Shaping a nanobody against competence protein J

The target is competence protein J (ComJ) from Pseudomonadota, and the sequence used here may represent a single domain. The binder is a 125-residue nanobody. All structures and outcomes below come from computation, and none has been measured in an experiment.

Target sequence: MATTVGLEVSYGQLAVFASSLKQPFNDWTDQHVSQGFAWRPGSVSFRTMVEAGRHSIEIDVANHVGAIHADVVRVIEVPFESPADGAVEVGSIAETVPLSLPPGSFLLRCEFLQPAGGAGERVRLTFAKKDAPRFAVVRADPELSASGELLTTAQPAPG

Starting nanobody: DVQLVESGGGLVNPGGSLRLSCAASGRTISNYAMGWFRQAPGKEREFVVAILADGTTYDAVSLEGRFTISRDNAKNTVYLQINSLRPEDTAVYYCASAERDLYGFSSASLMYDYWGQGTLVTVSS

A model of the two together, with the target as the first chain:
């Protein structure tokens, strides 16, 4: 099922997290900034292409991730464990929207698409069921430096 | 033109305390994120502590609360109080300022736009 939500991104980050987390956002180190994401169990923050602004977020729950389209400029994949109650949030510091997922293990693919004229920023989030999902910067842009091992832990941002 | 000038470094004994100052010009520090970083010889630059425009502070968990940031808006100066000094605290300490508020990014040196020259703190036995 695919849905599209609009939300205002602030502070250069888009987050996906379990609704039950009291401190849902992540503290970014230099390595997190360079690789484009900060991740811990139950919470991921993705660095956005612009620091602030209206984003159109397409969200899909699928059996597999698909081909990466020609208009995609950044692709990051991380594990995401959906909680037993399926209660997840997508958003930024300024604004979050609820999302209901089936419980279980997913590969979460975050795709940043090339903006189309004045239409604003476009992001696609795909949750694909997978037993052993991996971390990957599948497609990097000039703002990222994904050399070496990825940092796959983060501390919660204080609150 | 934004300038940050650190002072107050020097030689101190283990267990001692030291207060570093960062005098700013070219901006009003209460409107911006201000941070302290340090770099020991041969090591990567390390986050110490930051204060955001709204007064919220962040400190490195590994430093166990021994480092406190404060500011004096009338003097346009940021301070770093260092307590219970240890030999591993020996480093050059840098003051930094960001153009924007850094919610969630306070530990990332790449997000700071202006840097001071640093002041050396040496902790000896």
């Amino acid at each position: 099922m695919a849905t599209t939500v609009g939300l205002e991104v602030s502070y250069g980050q888009l987050a996906v997290f379990a609704s039950s987390l009291k401190q849902p956002f992540n503290d970014w180190t230099d390595q997190h900034v360079s690789q484009g994401f900060a991740w811990r169990p139950g919470s991921v923050s993705f660095r956005t292409m612009v620091e602030a602004g209206r984003h159109s977020i397409e969200i899909d729950v699928a059996n597999h991730v698909g081909a990466i389209h020609a208009d995609v400029v950044r692709v990051i994949e991380v594990p995401f464990e959906s909680p037993a109650d399926g209660a997840v949030e997508v958003g930024s510091i300024a604004e979050t929207v609820p999302l209901s997922l089936p419980p279980g293990s997913f590969l979460l693919r975050c795709e940043f698409l090339q903006p189309a004229g004045g239409a604003g920023e476009r992001v696609r989030l795909t949750f694909a069921k997978k037993d052993a999902p991996r971390f990957a910067v599948v497609r990097a842009d000039p703002e990222l430096s994904a050399s070496g091992e990825l940092l796959t832990t983060a501390q919660p941002a204080p609150g | 033109d934004v300038q940050l000038v650190e002072s107050g470094g020097g030689l101190v004994n283990p267990g001692g305390s030291l207060r570093l100052s960062c005098a700013a010009s070219g901006r009003t520090i209460s409107n911006y994120a201000m941070g302290w970083f340090r770099q020991a010889p041969g090591k990567e630059r390390e986050f110490v502590v930051a204060i955001l425009a709204d007064g919220t502070t962040y400190d490195a968990v590994s430093l166990e609360g021994r480092f406190t940031i404060s500011r004096d808006n009338a003097k346009n100066t940021v301070y770093l109080q260092i307590n219970s000094l240890r030999p591993e605290d020996t480093a050059v300490y840098y003051c930094a300022s960001a153009e924007r508020d850094l919610y969630g990014f306070s530990s990332a040196s790449l997000m700071y736009d202006y840097w001071g020259q640093g002041t050396l703190v040496t902790v000896s036995s």

The site consists largely of loops, with contributions from strands and a helix. It mixes aromatic and aliphatic target residues (Y11, W28, V33, I93, P158) with acidic ones (D27, D30, E51). The starting nanobody meets it mainly through CDR3, with Y58 reaching in from CDR2. Numbering runs sequentially along each chain and follows no antibody scheme.

Each variant is built on the best design so far, called the incumbent, and compared with it. Substitutions are always in the binder.

Variant 1. R100→P replaces a CDR3 arginine that lies against the target's E51. As far as binding goes, the substitution is predicted to be detrimental, and the starting design remains the incumbent. The variant cannot be placed reliably on the target. Proline removes a positive charge beside an acid and also restricts the backbone, and either effect could be responsible.

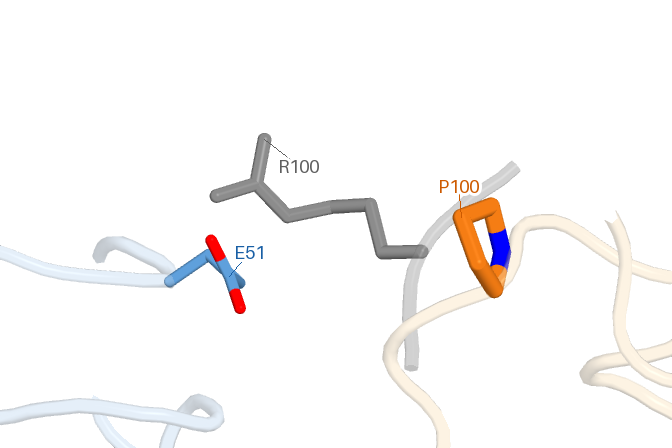
R100→P beside target E51, with the old side chain in gray, the new one in orange and target residues in blue. Throughout, dashed lines are the polar contacts of just the one model drawn; the text counts only contacts that most of the models share.

Variant 2. A53→S, R100→G, D101→Q and M111→L come together. A53 has no lasting contact, while R100, D101 and M111 touch the target's E51, Y11 and V33, respectively. Relative to the incumbent, the modelled variant probably binds worse, and it is discarded. Again no dependable pose emerges. Losing the arginine is a plausible cause, given variant 1, but no single substitution can be blamed.

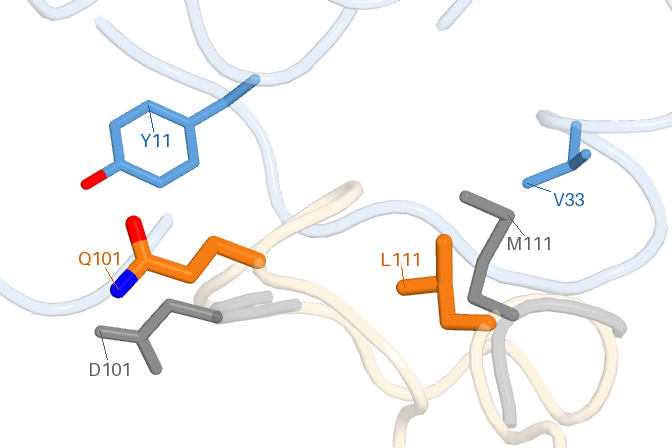
D101→Q and M111→L near target Y11 and V33, with the variant laid onto the incumbent's pose.

Variant 3. Y58→W is paired with F105→Q. The tyrosine rests on the target's P158, and the phenylalanine lies across its G12, Q13, W28 and V33. In silico, the pair should raise affinity, and this variant becomes the incumbent. W58 spreads over target D27, A157 and P158, whereas Q105 keeps only the contact with W28. The broader ring may cover the proline region better, or glutamine may suit a partly polar spot; the two effects cannot be separated here.

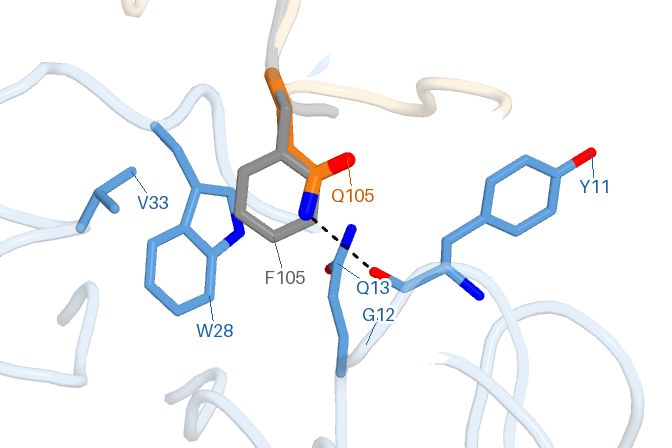
F105→Q among target Y11, G12, Q13, W28 and V33.

Variant 4. Consider D101→Q on its own, at a position that leans against the target's Y11. It is predicted to improve binding and is carried forward. Q101 touches the same tyrosine, so the contacts do not explain the gain. A neutral amide may be easier than a carboxylate to bury against a ring, particularly at an acidic site. The substitution was also in variant 2, which shows how a group can conceal a useful member.

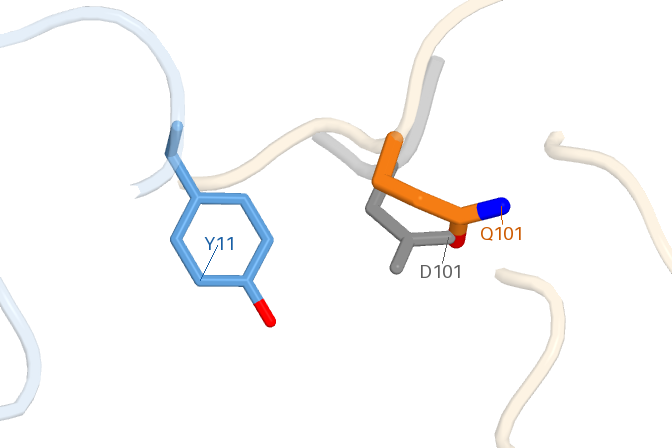
D101→Q next to target Y11.

Variant 5. G104→N adds a side chain to a glycine that forms a backbone-to-backbone hydrogen bond with the target's W28. The substitution improves computed affinity and joins the incumbent. N104 retains that bond and adds hydrogen bonds to target Q13 and the backbone of N26. Meanwhile, the binder's Y103 gives up its backbone bond to Q13 and its contact with target F25. The exchange probably pays because a short amide, able both to donate and to accept, ties together separate stretches of the target.

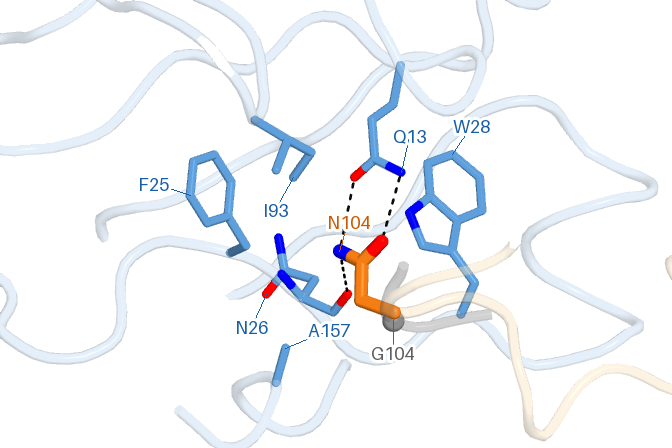
G104→N surrounded by target Q13, F25, N26, W28, I93 and A157.

Variant 6. Y103→R replaces a ring nestled against the target's Y11 and I93. For binding, the substitution is predicted to be strongly detrimental, and Y103 stays. The model finds no convincing arrangement for the complex. The likely reason is that these largely nonpolar neighbours favor a flat ring over a flexible, charged chain.

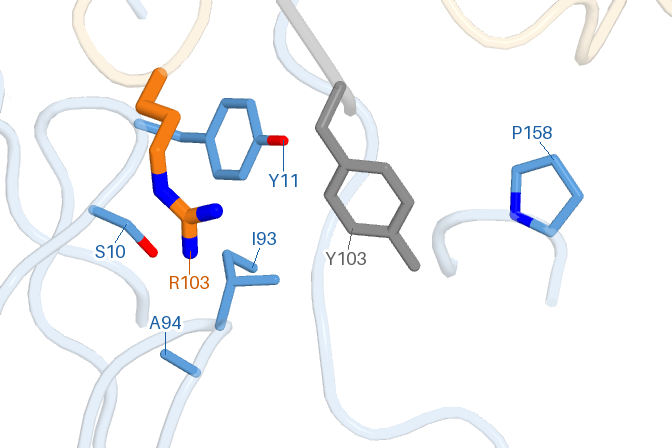
Y103→R near target S10, Y11, I93, A94 and P158, superimposed on the incumbent's pose.

Variant 7. S109→R changes a serine that hydrogen-bonds to the target's D30 through both its backbone and its side chain. Relative to the incumbent, the modelled variant probably binds far worse, and it is dropped. Its position on the target becomes uncertain. Arginine might look like a natural partner for aspartate, but the serine appears to supply a close-range geometry that a long side chain cannot reproduce.

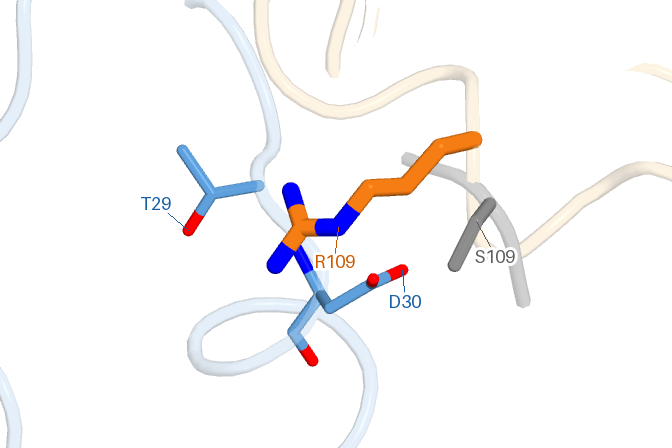
S109→R beside target T29 and D30, shown in the incumbent's pose.

Variant 8. L102→D alters a leucine that only grazes the target's Y11. In silico, it should lower affinity sharply, so the leucine is kept. No trustworthy pose is obtained, and so slight an original contact hardly accounts for that. The new negative charge may be unwelcome near target E51, or the leucine may help hold CDR3 in shape.

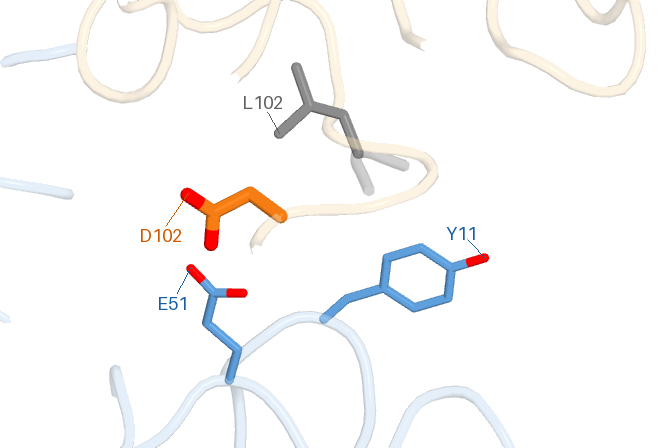
L102→D near target Y11 and E51, overlaid on the incumbent's pose.

Variant 9. Consider W58→Y together with M111→L. In the incumbent, W58 covers the target's A157 and P158, and M111 touches its V33. The pair is expected to worsen binding and is not adopted. Y58 reaches only P158, L111 still meets V33, and the binder's A108 loses touch with target D30. Reduced coverage by the smaller ring may contribute, although neither substitution is isolated.

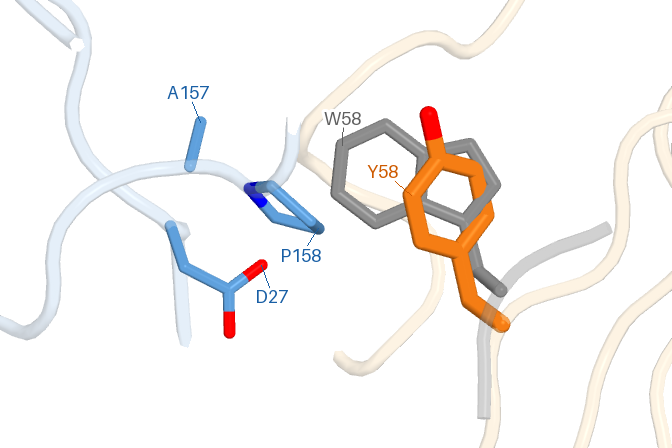
W58→Y beside target D27, A157 and P158.

Variant 10. Q105→M is combined with M111→L. By now Q105 hydrogen-bonds to the backbone of the target's Y11 as well as lying against W28, and M111 sits on target V33. The pair leaves predicted affinity about as it is, and the incumbent stands. M105 keeps the W28 contact without the hydrogen bond, and L111 keeps V33. Binder A108 and L110 slip away from target D30 and V33, respectively. Methionine's nonpolar fit against the tryptophan may offset these losses.

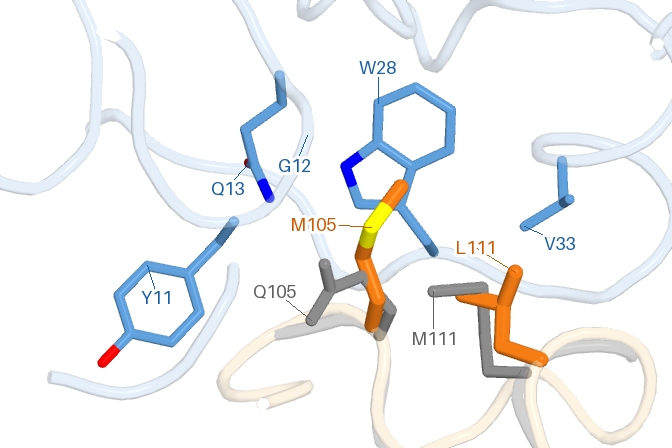
Q105→M and M111→L with target Y11, G12, Q13, W28 and V33.

Variant 11. W58→Y, A98→S, Q105→M and M111→L are made together. W58 touches target A157 and P158, Q105 touches W28 and the Y11 backbone, M111 touches V33, and A98 has no persistent partner. As far as binding goes, the combination is predicted to be beneficial, and all four substitutions enter the incumbent. This time Y58 hydrogen-bonds to target D27 while covering both A157 and P158. M105 and L111 stay against W28 and V33. The binder's L52 now reaches target Y11 and its framework residue V61 reaches D27 and P158, although A108 loses D30.

S98 makes no steady contact either. It might adjust how CDR3 sits, but it is never tested alone. The gain belongs to the combination, whose other members brought no predicted improvement as pairs in variants 9 and 10.

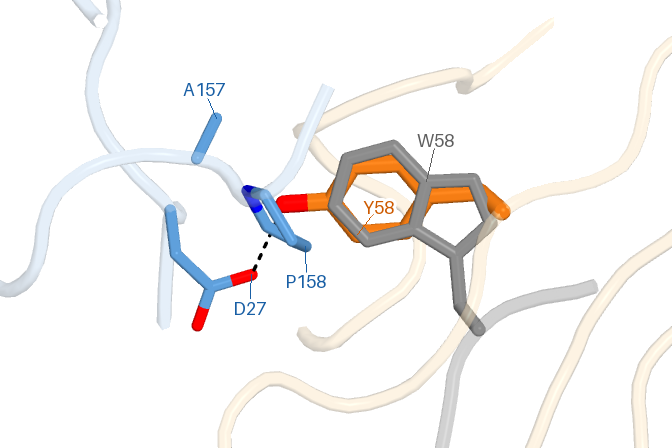
W58→Y with target D27, A157 and P158.

Variant 12. L111→R puts a charged side chain where leucine meets the target's V33. Relative to the incumbent, the modelled variant probably binds far worse, and it is set aside. The complex has no well-defined pose. Arginine is a poor match for valine, and repulsion from the target's nearby R47 may add to the cost.

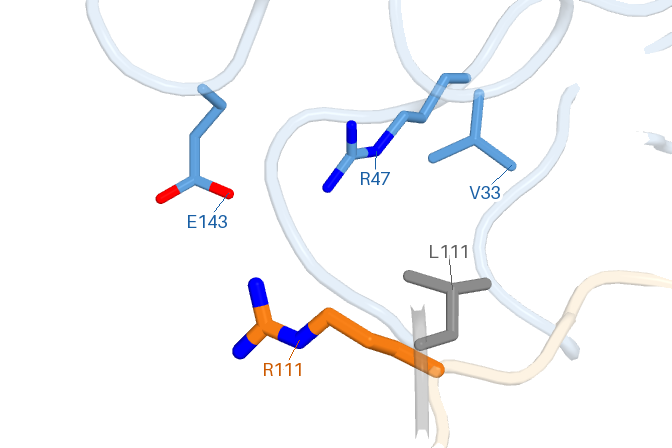
L111→R near target V33, R47 and E143, mapped onto the incumbent's pose.

Variant 13. Y58→L removes the ring that covers target A157 and P158, along with the hydroxyl that bonds to D27. In silico, it should lower affinity greatly, and Y58 is retained. L58 finds no stable partner, and the binder's L52 and V61 lose their contacts too, although its N104 picks up target A157. Since both tyrosine and tryptophan engage here, a broad aromatic face seems to be what holds this edge of the interface.

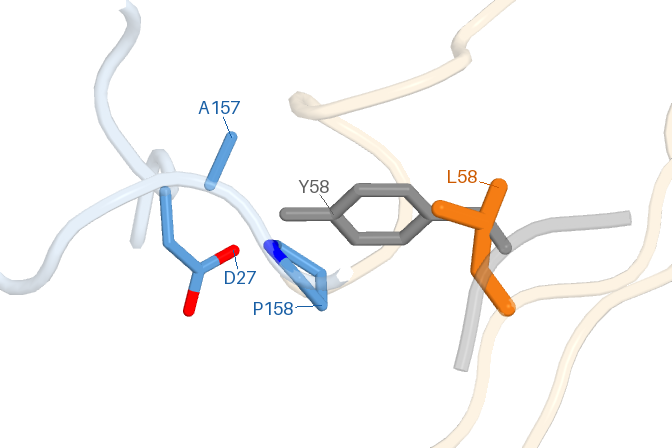
Y58→L near target D27, A157 and P158.

Variant 14. Consider L110→K. The leucine lies against the target's D30 and V33 and hydrogen-bonds to D30 through its backbone. The substitution is predicted to leave binding essentially alone, so the incumbent is unchanged. K110 preserves those interactions and adds a hydrogen bond to target S34, while binder A108 regains D30. Lysine's carbon chain probably stands in for leucine, and the added bond may be worth little if it is exposed to water.

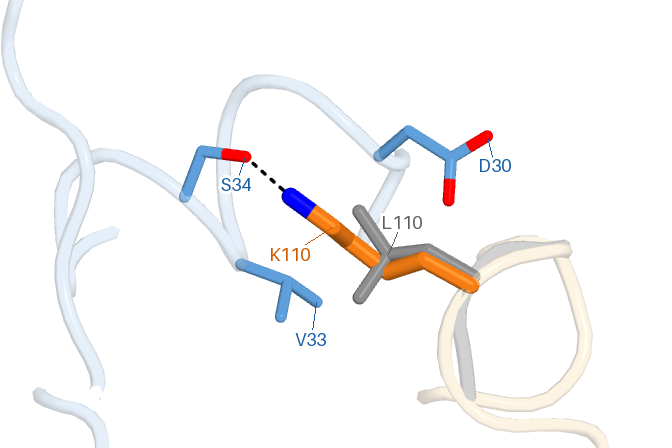
L110→K alongside target D30, V33 and S34.

Variant 15. L111→F enlarges the nonpolar side chain that touches the target's V33. It weakens computed affinity severely and is not kept. F111 contacts both V33 and target R47, but elsewhere binder Y58 loses A157 and V61 loses D27. The rigid ring may be too bulky, shifting the nanobody at the expense of its other contacts.

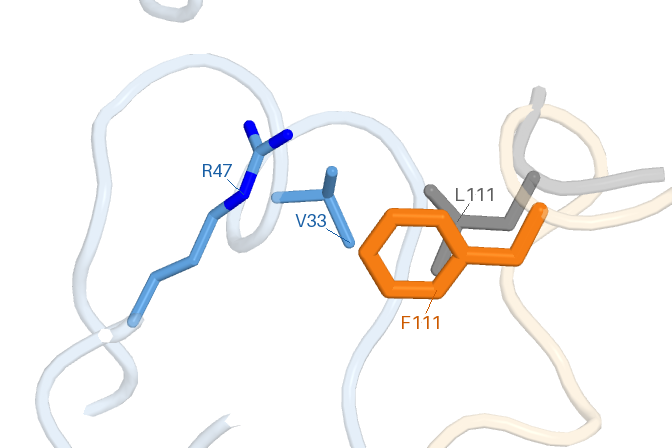
L111→F against target V33 and R47.

The best design overall is variant 11. It differs from the start by A98→S, D101→Q, G104→N, F105→M and M111→L, with position 58 back at tyrosine. Its predicted binding is far better than that of the starting nanobody, and its interface is modelled with confidence.

Final nanobody: DVQLVESGGGLVNPGGSLRLSCAASGRTISNYAMGWFRQAPGKEREFVVAILADGTTYDAVSLEGRFTISRDNAKNTVYLQINSLRPEDTAVYYCASSERQLYNMSSASLLYDYWGQGTLVTVSS

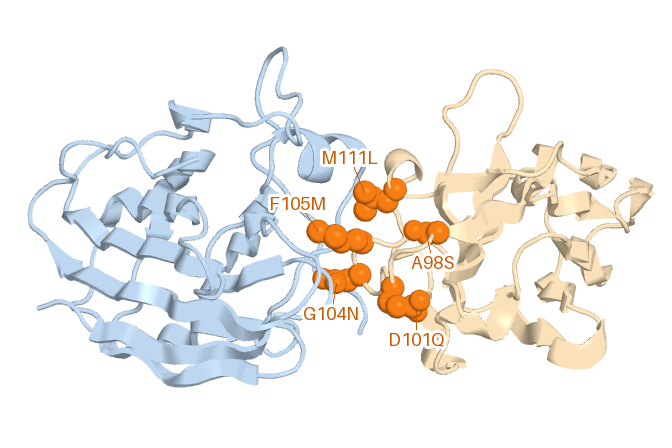
The whole final complex, with the target in pale blue, the binder in pale orange and the side chains that differ from the start as orange spheres.

For this target, the predictions favor a CDR3 held by short polar side chains and flanked by well-fitted nonpolar ones. Asparagine at binder position 104 links target Q13, N26 and W28, and serine at 109 engages D30. Serine at 107 bonds to target D27, though it is never varied. Tyrosine at 103 suits target Y11 and I93, and an aromatic residue at 58 suits A157 and P158, with tyrosine also able to bond to D27.

Around this core, the predictions favor neutral glutamine at binder position 101, leucine at 102 and arginine at 100, which forms a salt bridge with target E51 in the final model despite lying close to R47. Position 111 suits a medium-sized leucine or methionine against target V33. There is more freedom at 105, where glutamine or methionine can lie against W28, and at 110, which accepts leucine or lysine.

The predictions argue against proline at 100, aspartate at 102, leucine at 58, phenylalanine at 111, and arginine at 103, 109 or 111. Although the site is acidic, added positive charge brings no predicted gain in these variants, and local fit appears to matter more.